Our target was HicA, the toxin of a bacterial toxin-antitoxin pair. Its site stretched from a loop and neighboring strands to a helix, with a mixture of charged, polar and hydrophobic side chains. The binder was a nanobody, numbered here sequentially along its chain.

The target sequence was: MTVFKSRKVVSSLKRKGFVEEPRDHMTYTLCDEDGKLTTIWTKVSHNGQDINKYLIKQMSNQTRLSKEDFEDLINCPLSKEMYYKKLRDKGLL

The starting nanobody was: QVQLVESGGGSAQPGGSLRLSCAVSGSIDNAYFIGWFRQAPGKQRELVARIFVSSGSTNYADSVKGRFTISRDNGWNTVYLQSNSLKPEDSAVYYCNVAAQDPETGDNYIYWGQGTQVTVSS

Predicted complex (target, then binder):
Amino acid sequence: MTVFKSRKVVSSLKRKGFVEEPRDHMTYTLCDEDGKLTTIWTKVSHNGQDINKYLIKQMSNQTRLSKEDFEDLINCPLSKEMYYKKLRDKGLL
Amino acid sequence: QVQLVESGGGSAQPGGSLRLSCAVSGSIDNAYFIGWFRQAPGKQRELVARIFVSSGSTNYADSVKGRFTISRDNGWNTVYLQSNSLKPEDSAVYYCNVAAQDPETGDNYIYWGQGTQVTVSS
């Protein structure tokens, strides 16, 4: 059963094109290739809790990925460029 | 369910101003962002400005910082975009939107208005 440390998820999101906004929650919004904020976002609680299977599913939906692709985004095999391509193929970018 | 109706678009001269309004009806209890996007012909829709509903904090596109101001009334019945020092590159259809999250599933969803045209003469 996959569980991620919050710091790993946050670090990966920032590497894969998301901009962090530390407000009420840690909000991560995807920037497009021109650096403009998009309509794709997710959030991570401030308390540093582990990202369990339920949160992985929620975050995968929010980032417009399958659960497996979201896990690959976090674990590195799915690059930022591959992520952008998937979104463009879906008409989301 | 949320409905959004934009108004206040029109023509302006370079250096002019327009005030866009977005009438918001329905419940915004699940809303995370309310804001403005724009789309020029042949271009992708881009964020102009947004407000975090919980905190009131704002984001602006770099291209409009210092010129545009997003605001709202106390009840979130109307969200405004004060657009000053207009340039020809600001010409676009401006869309109000509400970005919300389903509290049970965590799914994100977006409501869009119909858009209002802003045209700045070159």
């Amino acid at each position: 059963m996959t569980v991620f440390k919050s710091r790993k998820v946050v670090s990966s999101l920032k590497r894969k094109g998301f901009v962090e906004e530390p407000r009420d929650h840690m909000t991560y919004t995807l920037c497009d290739e021109d650096g403009k904020l998009t309509t794709i976002w997710t959030k991570v609680s401030h308390n540093g809790q582990d990202i369990n299977k339920y949160l992985i599913k929620q975050m995968s939906n929010q980032t417009r990925l399958s659960k497996e692709d979201f896990e690959d985004l976090i674990n590195c095999p799915l690059s930022k460029e591959m992520y952008y391509k998937k979104l463009r193929d879906k008409g989301l970018l | 369910q949320v409905q959004l109706v934009e108004s206040g678009g029109g023509s302006a001269q370079p250096g002019g101003s327009l005030r866009l309004s977005c009438a918001v009806s329905g419940s915004i209890d699940n809303a995370y962002f309310i804001g403005w996007f724009r789309q020029a012909p042949g271009k992708q829709r881009e964020l102009v400005a947004r407000i975090f509903v919980s905190s009131g904090s704002t984001n602006y596109a770099d291209s409009v910082k210092g010129r545009f101001t997003i605001s709202r009334d106390n009840g979130w019945n109307t969200v405004y975009l004060q657009s000053n020092s207009l340039k020809p590159e600001d010409s676009a259809v401006y869309y109000c939107n509400v970005a919300a999250q389903d509290p049970e599933t965590g799914d994100n969803y977006i409501y869009w208005g119909q858009g209002t045209q802003v045209t700045v003469s070159s």

Every structure and every effect on binding came from a prediction model, so these were presumably reasonable guesses and none was measured.

In the starting complex, the nanobody's CDR2 faced the target's Glu21 to Asp24, CDR1 lay against the target's Trp41 and Lys43, and CDR3 ran past that tryptophan to the helix. Framework residues covered the target's Lys36, Leu37 and Thr39. Each design added one mutation to the template, meaning the best design so far, and was compared with it.

We began with Ser54 to Arg in CDR2, which came out far behind in the prediction. The serine had hydrogen-bonded to the target's Asp24. Arginine might seem a natural partner for an aspartate, but the model could not place this variant with confidence, so the cause remained uncertain.

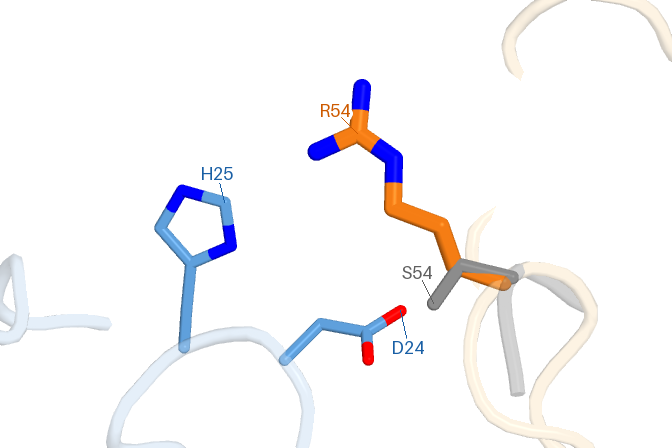
Ser54 to Arg, laid onto the template's pose near the target's Asp24 and His25, with the old side chain gray, the new one orange and target residues blue. Dashes in these pictures mark polar contacts in a single prediction; the text follows the consensus of the predictions, so the two can differ.

Tyr32 to Thr, in CDR1, was predicted to bind more tightly. The tyrosine had rested against the target's Trp41 and Lys43. Threonine kept the lysine contact and added a hydrogen bond to it, while the binder's Ile110 picked up Trp41. A short hydroxyl side chain apparently suited the lysine well enough to outweigh losses in CDR2, including Arg50's salt bridge and Ser54's hydrogen bond. This design became the template.

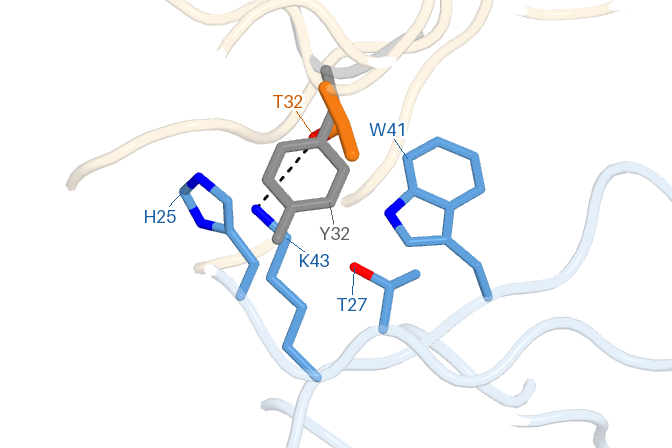
Tyr32 to Thr, with the target's His25, Thr27, Trp41 and Lys43.

With Phe52 to Lys, in CDR2, predicted affinity fell sharply. The ring had lain on the target's Glu21 and Thr27. Lysine hydrogen-bonded to Thr27 and to the backbone of the target's Glu21 and His25, and neighboring binder residues gained contacts too. Those contacts did not explain the drop, though confining a long, charged side chain may have been costly.

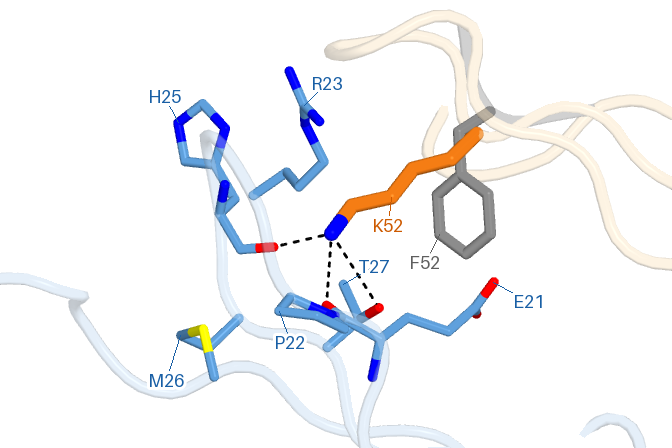
Phe52 to Lys, with the target's Glu21, Pro22, Arg23, His25, Met26 and Thr27.

Glu104 to Asp, in CDR3, left the prediction essentially unchanged. Both side chains only grazed the target's Gln58, so shortening the acid had little to disturb. We kept the glutamate.

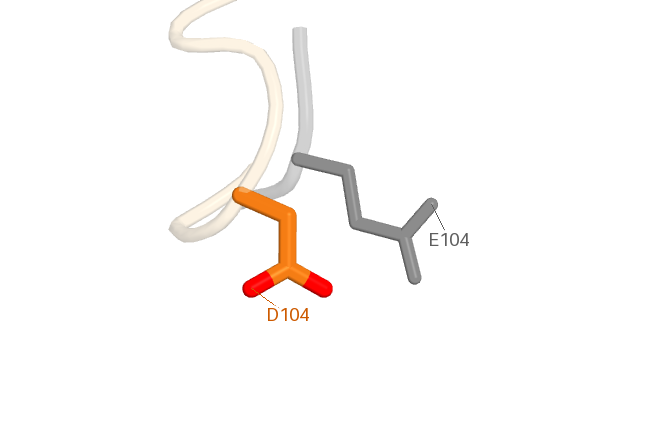
Glu104 to Asp, with no target residue close enough to be drawn.

Gln101 to Tyr, also in CDR3, was computed to be unfavorable. The glutamine had brushed the target's Trp41, Lys43 and Gln62. Tyrosine found no lasting contact, and the binder's Thr32 lost its hydrogen bond to Lys43, suggesting that the ring unsettled a useful interaction nearby.

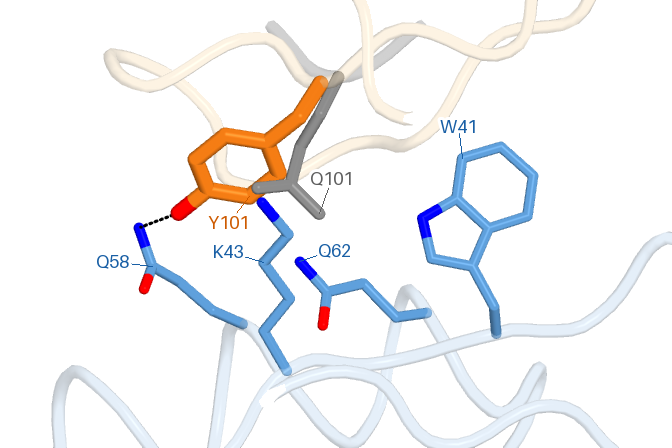
Gln101 to Tyr, with the target's Trp41, Lys43, Gln58 and Gln62.

The design with Gly106 to Ser, further along CDR3, came out behind in the prediction. Serine preserved glycine's backbone hydrogen bond to the target's Gln62, and it also touched and hydrogen-bonded to the target's Gln58. The contacts alone gave no reason for a loss. Perhaps the loop needed a backbone shape that glycine adopts more easily.

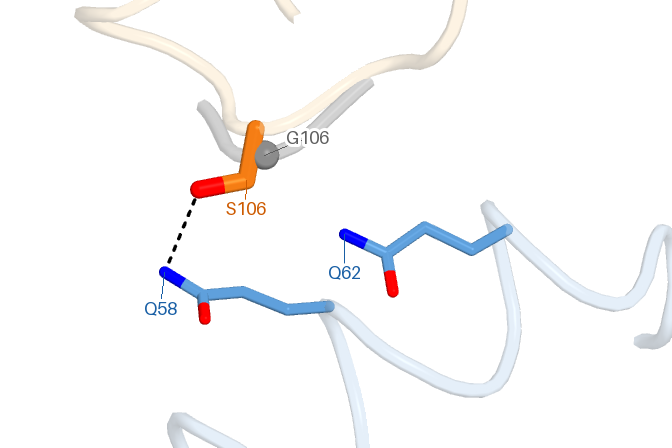
Gly106 to Ser, with the target's Gln58 and Gln62.

Back in CDR2, Phe52 to Asn raised the predicted affinity. Asparagine left the ring's contacts with the target's Glu21 and Thr27, and instead sat against the target's Asp24 and hydrogen-bonded to it. The binder's Phe33 took over Glu21 and Thr27, and Thr32 reached the target's Trp41. A compact, neutral amide seemed to serve this acidic loop better than either a ring or a long cation. The template now carried both Thr32 and Asn52.

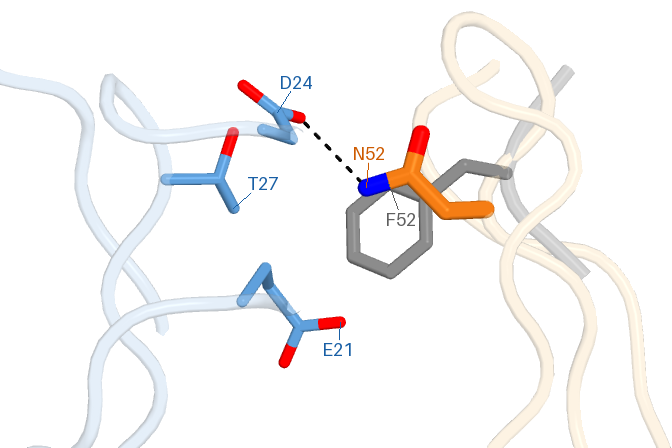
Phe52 to Asn, with the target's Glu21, Asp24 and Thr27.

Thr32 to Ile, in CDR1, was predicted to bind much more weakly. Isoleucine still touched the target's Trp41, but it had no hydroxyl and lost Lys43 altogether. The binder's Phe33, Asn52 and Ser57 each lost a contact with the target's Glu21 to Asp24 loop, so the extra bulk may have shifted how CDR1 and CDR2 sat.

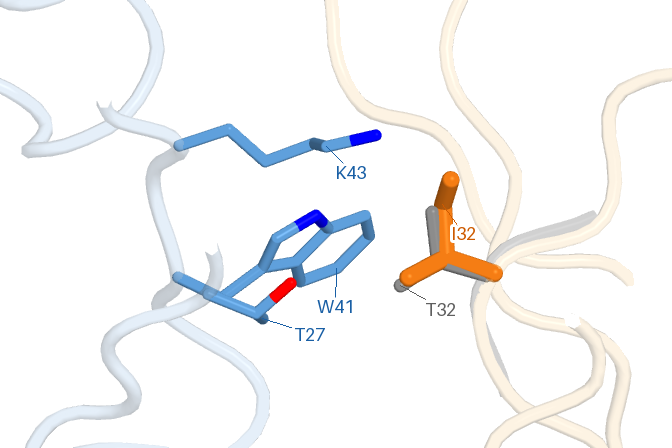
Thr32 to Ile, with the target's Thr27, Trp41 and Lys43.

Arg50 to Asn, in CDR2, came out about level in the prediction. In this template the arginine again formed a salt bridge with the target's Glu21, and it lay against and hydrogen-bonded to the target's Thr29. Asparagine held none of these. Good-looking contacts apparently added little net benefit, perhaps because they barely repaid the cost of stripping water from the charges. Arginine stayed.

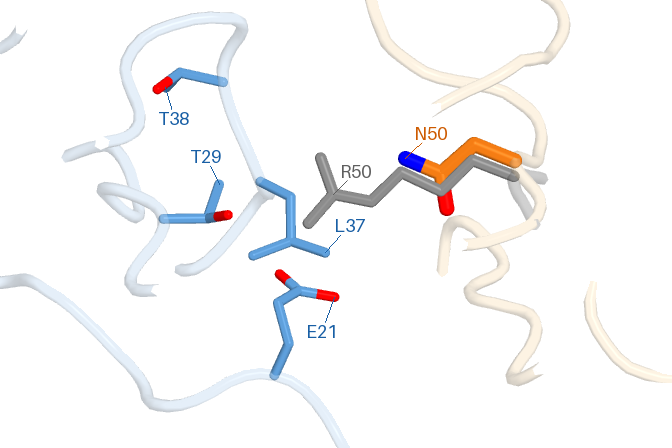
Arg50 to Asn, with the target's Glu21, Thr29, Leu37 and Thr38.

Predicted affinity fell with Thr105 to Leu, in CDR3. The threonine's backbone had hydrogen-bonded to the target's Gln58, whereas leucine made only glancing contact there. The binder's Asn52 and Ser57 also lost some packing. A larger hydrophobic group probably had little to gain against this polar part of the helix.

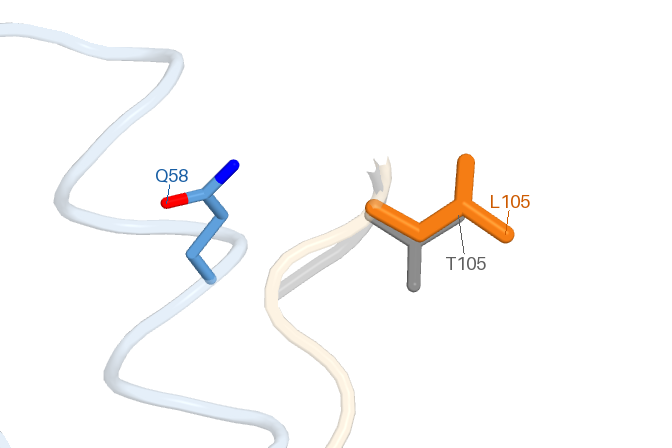
Thr105 to Leu, with the target's Gln58.

Gln101 to Tyr, now on the template containing Asn52, was predicted to bind more weakly. In place of glutamine's light contacts, the tyrosine hydrogen-bonded to the target's Gln58, and the binder's Asp107 gained a bond to the target's Asn61. However, the binder's Thr32 lost both its bond and its packing with the target's Lys43. Both tyrosine designs had broken that bond, which made it a likely cause.

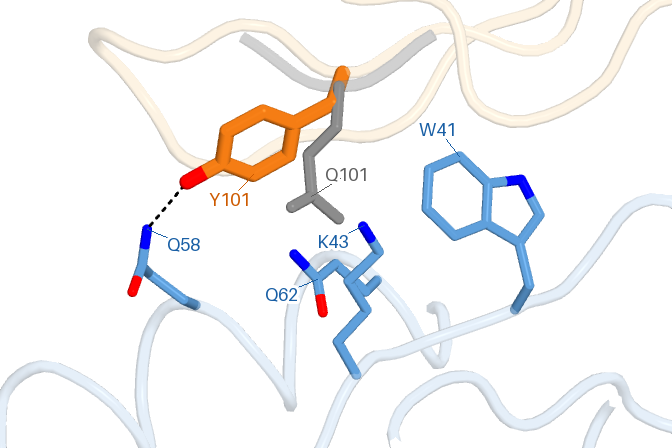
Gln101 to Tyr on the Asn52 template, with the target's Trp41, Lys43, Gln58 and Gln62.

Asn108 to Ala, in CDR3, was computed to be strongly unfavorable. The asparagine had hydrogen-bonded to the backbone of the target's Trp41 while nestling against that residue and Gln62. A methyl group could not supply such a bond, and the model gave no reliable binding pose. The amide probably anchored CDR3 to the target's strand.

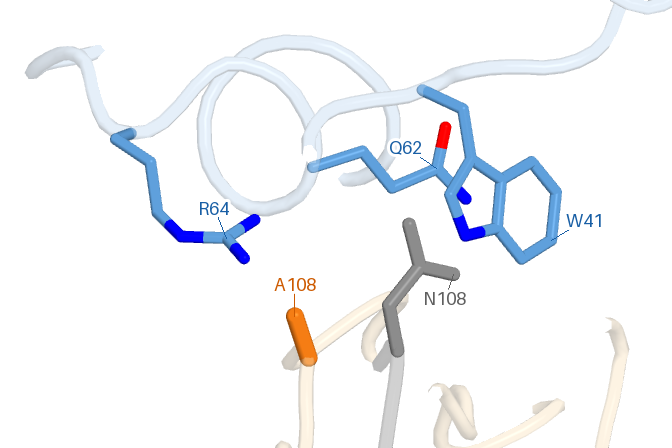
Asn108 to Ala, with the target's Trp41, Gln62 and Arg64.

Thr32 to Asp, in CDR1, fell far behind in the prediction. Aspartate kept threonine's packing on the target's Trp41 and Lys43, formed a salt bridge with the lysine and hydrogen-bonded to the tryptophan. Meanwhile the binder's Asn52 lost its hold on the target's Asp24, and Phe33 slipped off the target's Glu21. The salt bridge seemingly could not pay for those losses and for a partly buried charge.

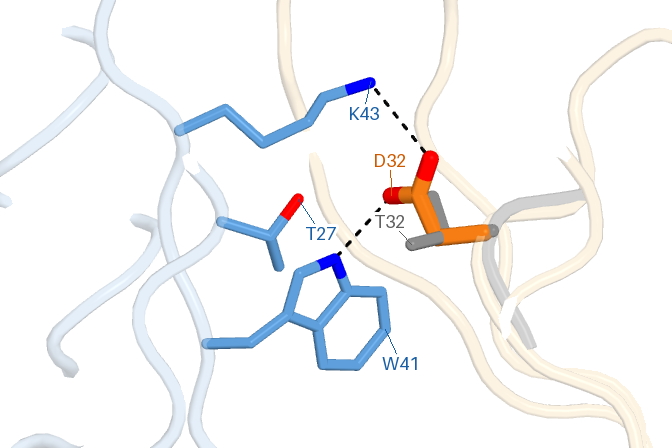
Thr32 to Asp, with the target's Thr27, Trp41 and Lys43.

Glu104 to Arg, in CDR3, was computed to be roughly neutral. A faint contact with the target's Gln58 gave way to a backbone hydrogen bond with the target's Tyr54. Neither shortening this side chain nor reversing its charge had mattered much, as one would expect at the rim of an interface. The template kept its glutamate.

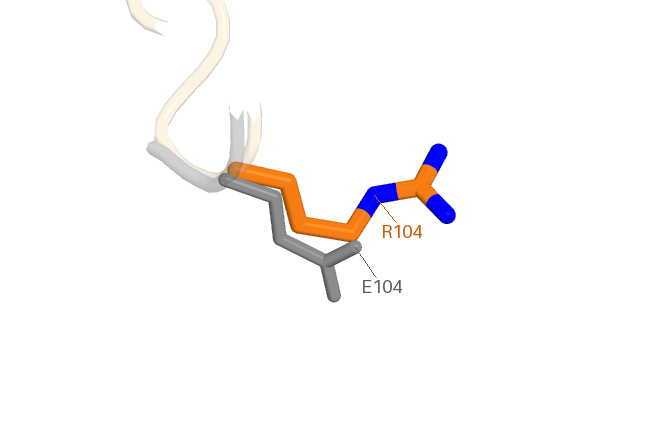
Glu104 to Arg, with no target residue near enough to appear.

For Ser57 to Arg, in CDR2, predicted affinity dropped steeply. The serine had sat against the target's Pro22, hydrogen-bonding to its backbone and to Arg23. Arginine spread across these residues and formed a salt bridge with the target's Glu21, but both hydrogen bonds disappeared. The binder's Phe33, Asn52 and Ser55 lost packing too, suggesting that a long side chain spoiled the close fit between the loops.

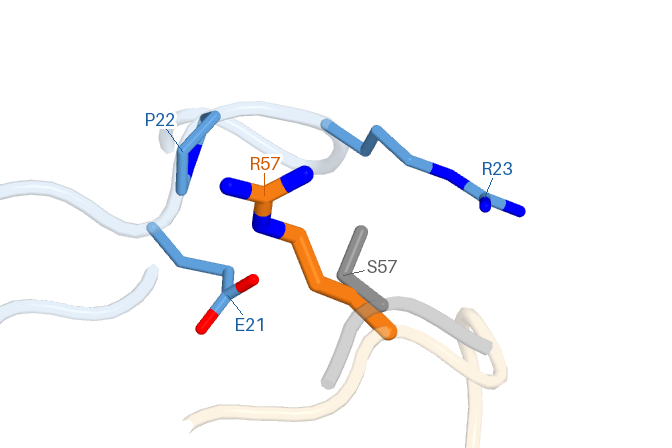
Ser57 to Arg, with the target's Glu21, Pro22 and Arg23.

Nearby, Ser55 to Lys was computed to be unfavorable. Serine had touched the target's Arg23, while lysine lay against Asp24 without forming a salt bridge. The binder's Asn59 gained a contact, but Asn52 lost its packing on that aspartate, and Thr32 and Ser57 each lost a hydrogen bond. The lysine may have crowded Asn52 while bringing a positive charge near the target's arginine.

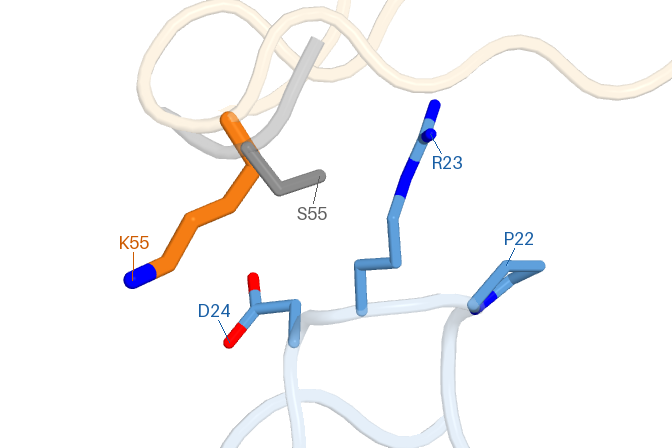
Ser55 to Lys, with the target's Pro22, Arg23 and Asp24.

Thr32 to Tyr, which restored the original CDR1 residue, was predicted to bind far more weakly. Threonine's fit against the target's Trp41 and Lys43 was replaced by a complex the model could not settle on. The starting design had accommodated tyrosine alongside Phe52, so the ring may have been harder to tolerate alongside Asn52.

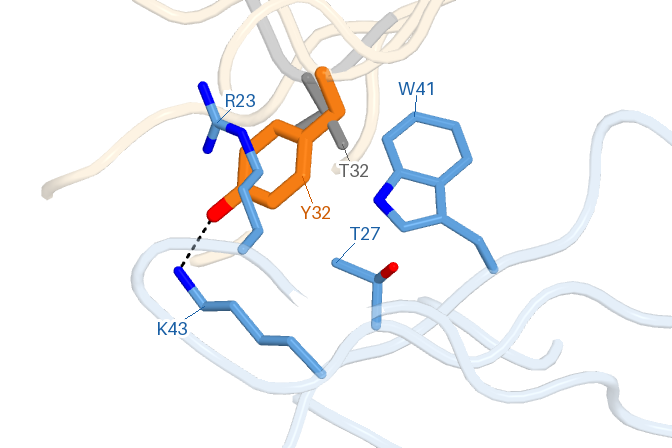
Thr32 to Tyr, with the target's Arg23, Thr27, Trp41 and Lys43.

Thr32 to Val came out behind in the prediction. Valine has nearly the shape of threonine, and it kept the packing on the target's Trp41 and Lys43, but it could not hydrogen-bond to the lysine. The binder's Ser57 also lost a bond, and Ile110 left Trp41. The penalty was milder than with isoleucine, aspartate or tyrosine, implying that small size, neutrality and the hydroxyl all helped.

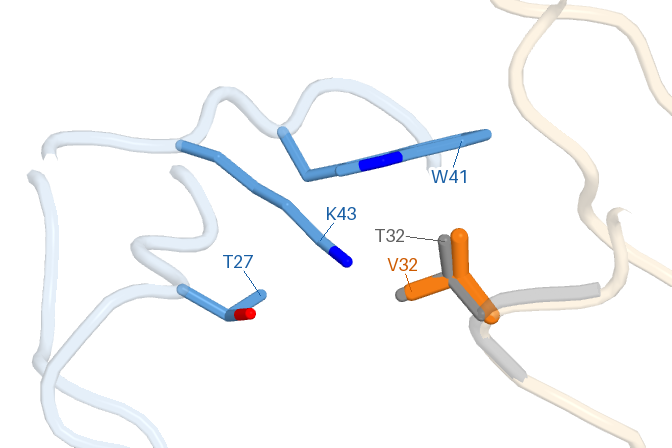
Thr32 to Val, with the target's Thr27, Trp41 and Lys43.

Asn59 to Lys, in CDR2, was computed to be highly unfavorable. The asparagine had hydrogen-bonded to the target's Glu21 and rested on its Leu37. Lysine made no stable contact, the nanobody shifted on the target, and the binder's Asn52, Ser55 and Ser57 lost their packing. The short amide had probably helped hold CDR2 in register.

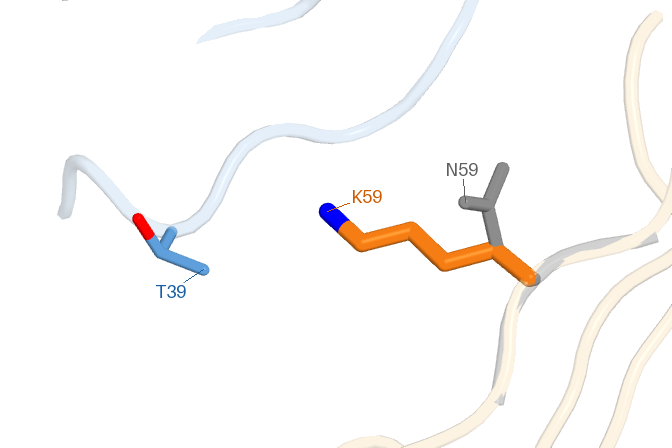
Asn59 to Lys, with the old binder laid onto the new pose and the target's Thr39 drawn.

The best design overall therefore carried two mutations, Tyr32 to Thr and Phe52 to Asn. It came out far ahead of the starting nanobody in the prediction, and its interface was modelled with confidence.

Its sequence was: QVQLVESGGGSAQPGGSLRLSCAVSGSIDNATFIGWFRQAPGKQRELVARINVSSGSTNYADSVKGRFTISRDNGWNTVYLQSNSLKPEDSAVYYCNVAAQDPETGDNYIYWGQGTQVTVSS

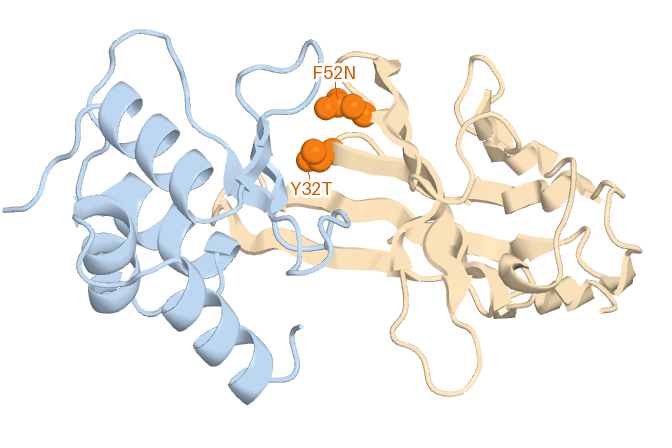
The whole final complex, with the target pale blue, the binder pale orange and the side chains that differ from the start as orange spheres.

So what did this target want from a binder? At its Trp41 and Lys43, the predictions favored a small, neutral hydroxyl side chain at binder position 32 and an asparagine at 108 to reach the strand's backbone. Along the target's Glu21 to Asp24 loop, they favored short, uncharged polar residues in CDR2: asparagine at 52 and 59, and serine at 54, 55 and 57. Against the helix, they preferred to keep the binder's Thr105 and Gly106, both bonding through their backbones. The binder's Phe33, Phe37, Leu47 and Ile110 supplied hydrophobic packing, though their importance went untested, while positions 50 and 104 tolerated the changes tried.

The predictions argued against bulk or negative charge at binder position 32, tyrosine at 101, and new lysines or arginines in CDR2, however inviting the target's acids looked. An added salt bridge or hydrogen bond was no guarantee of a predicted gain, and the model generally preferred compact side chains that left their neighbors' contacts in place.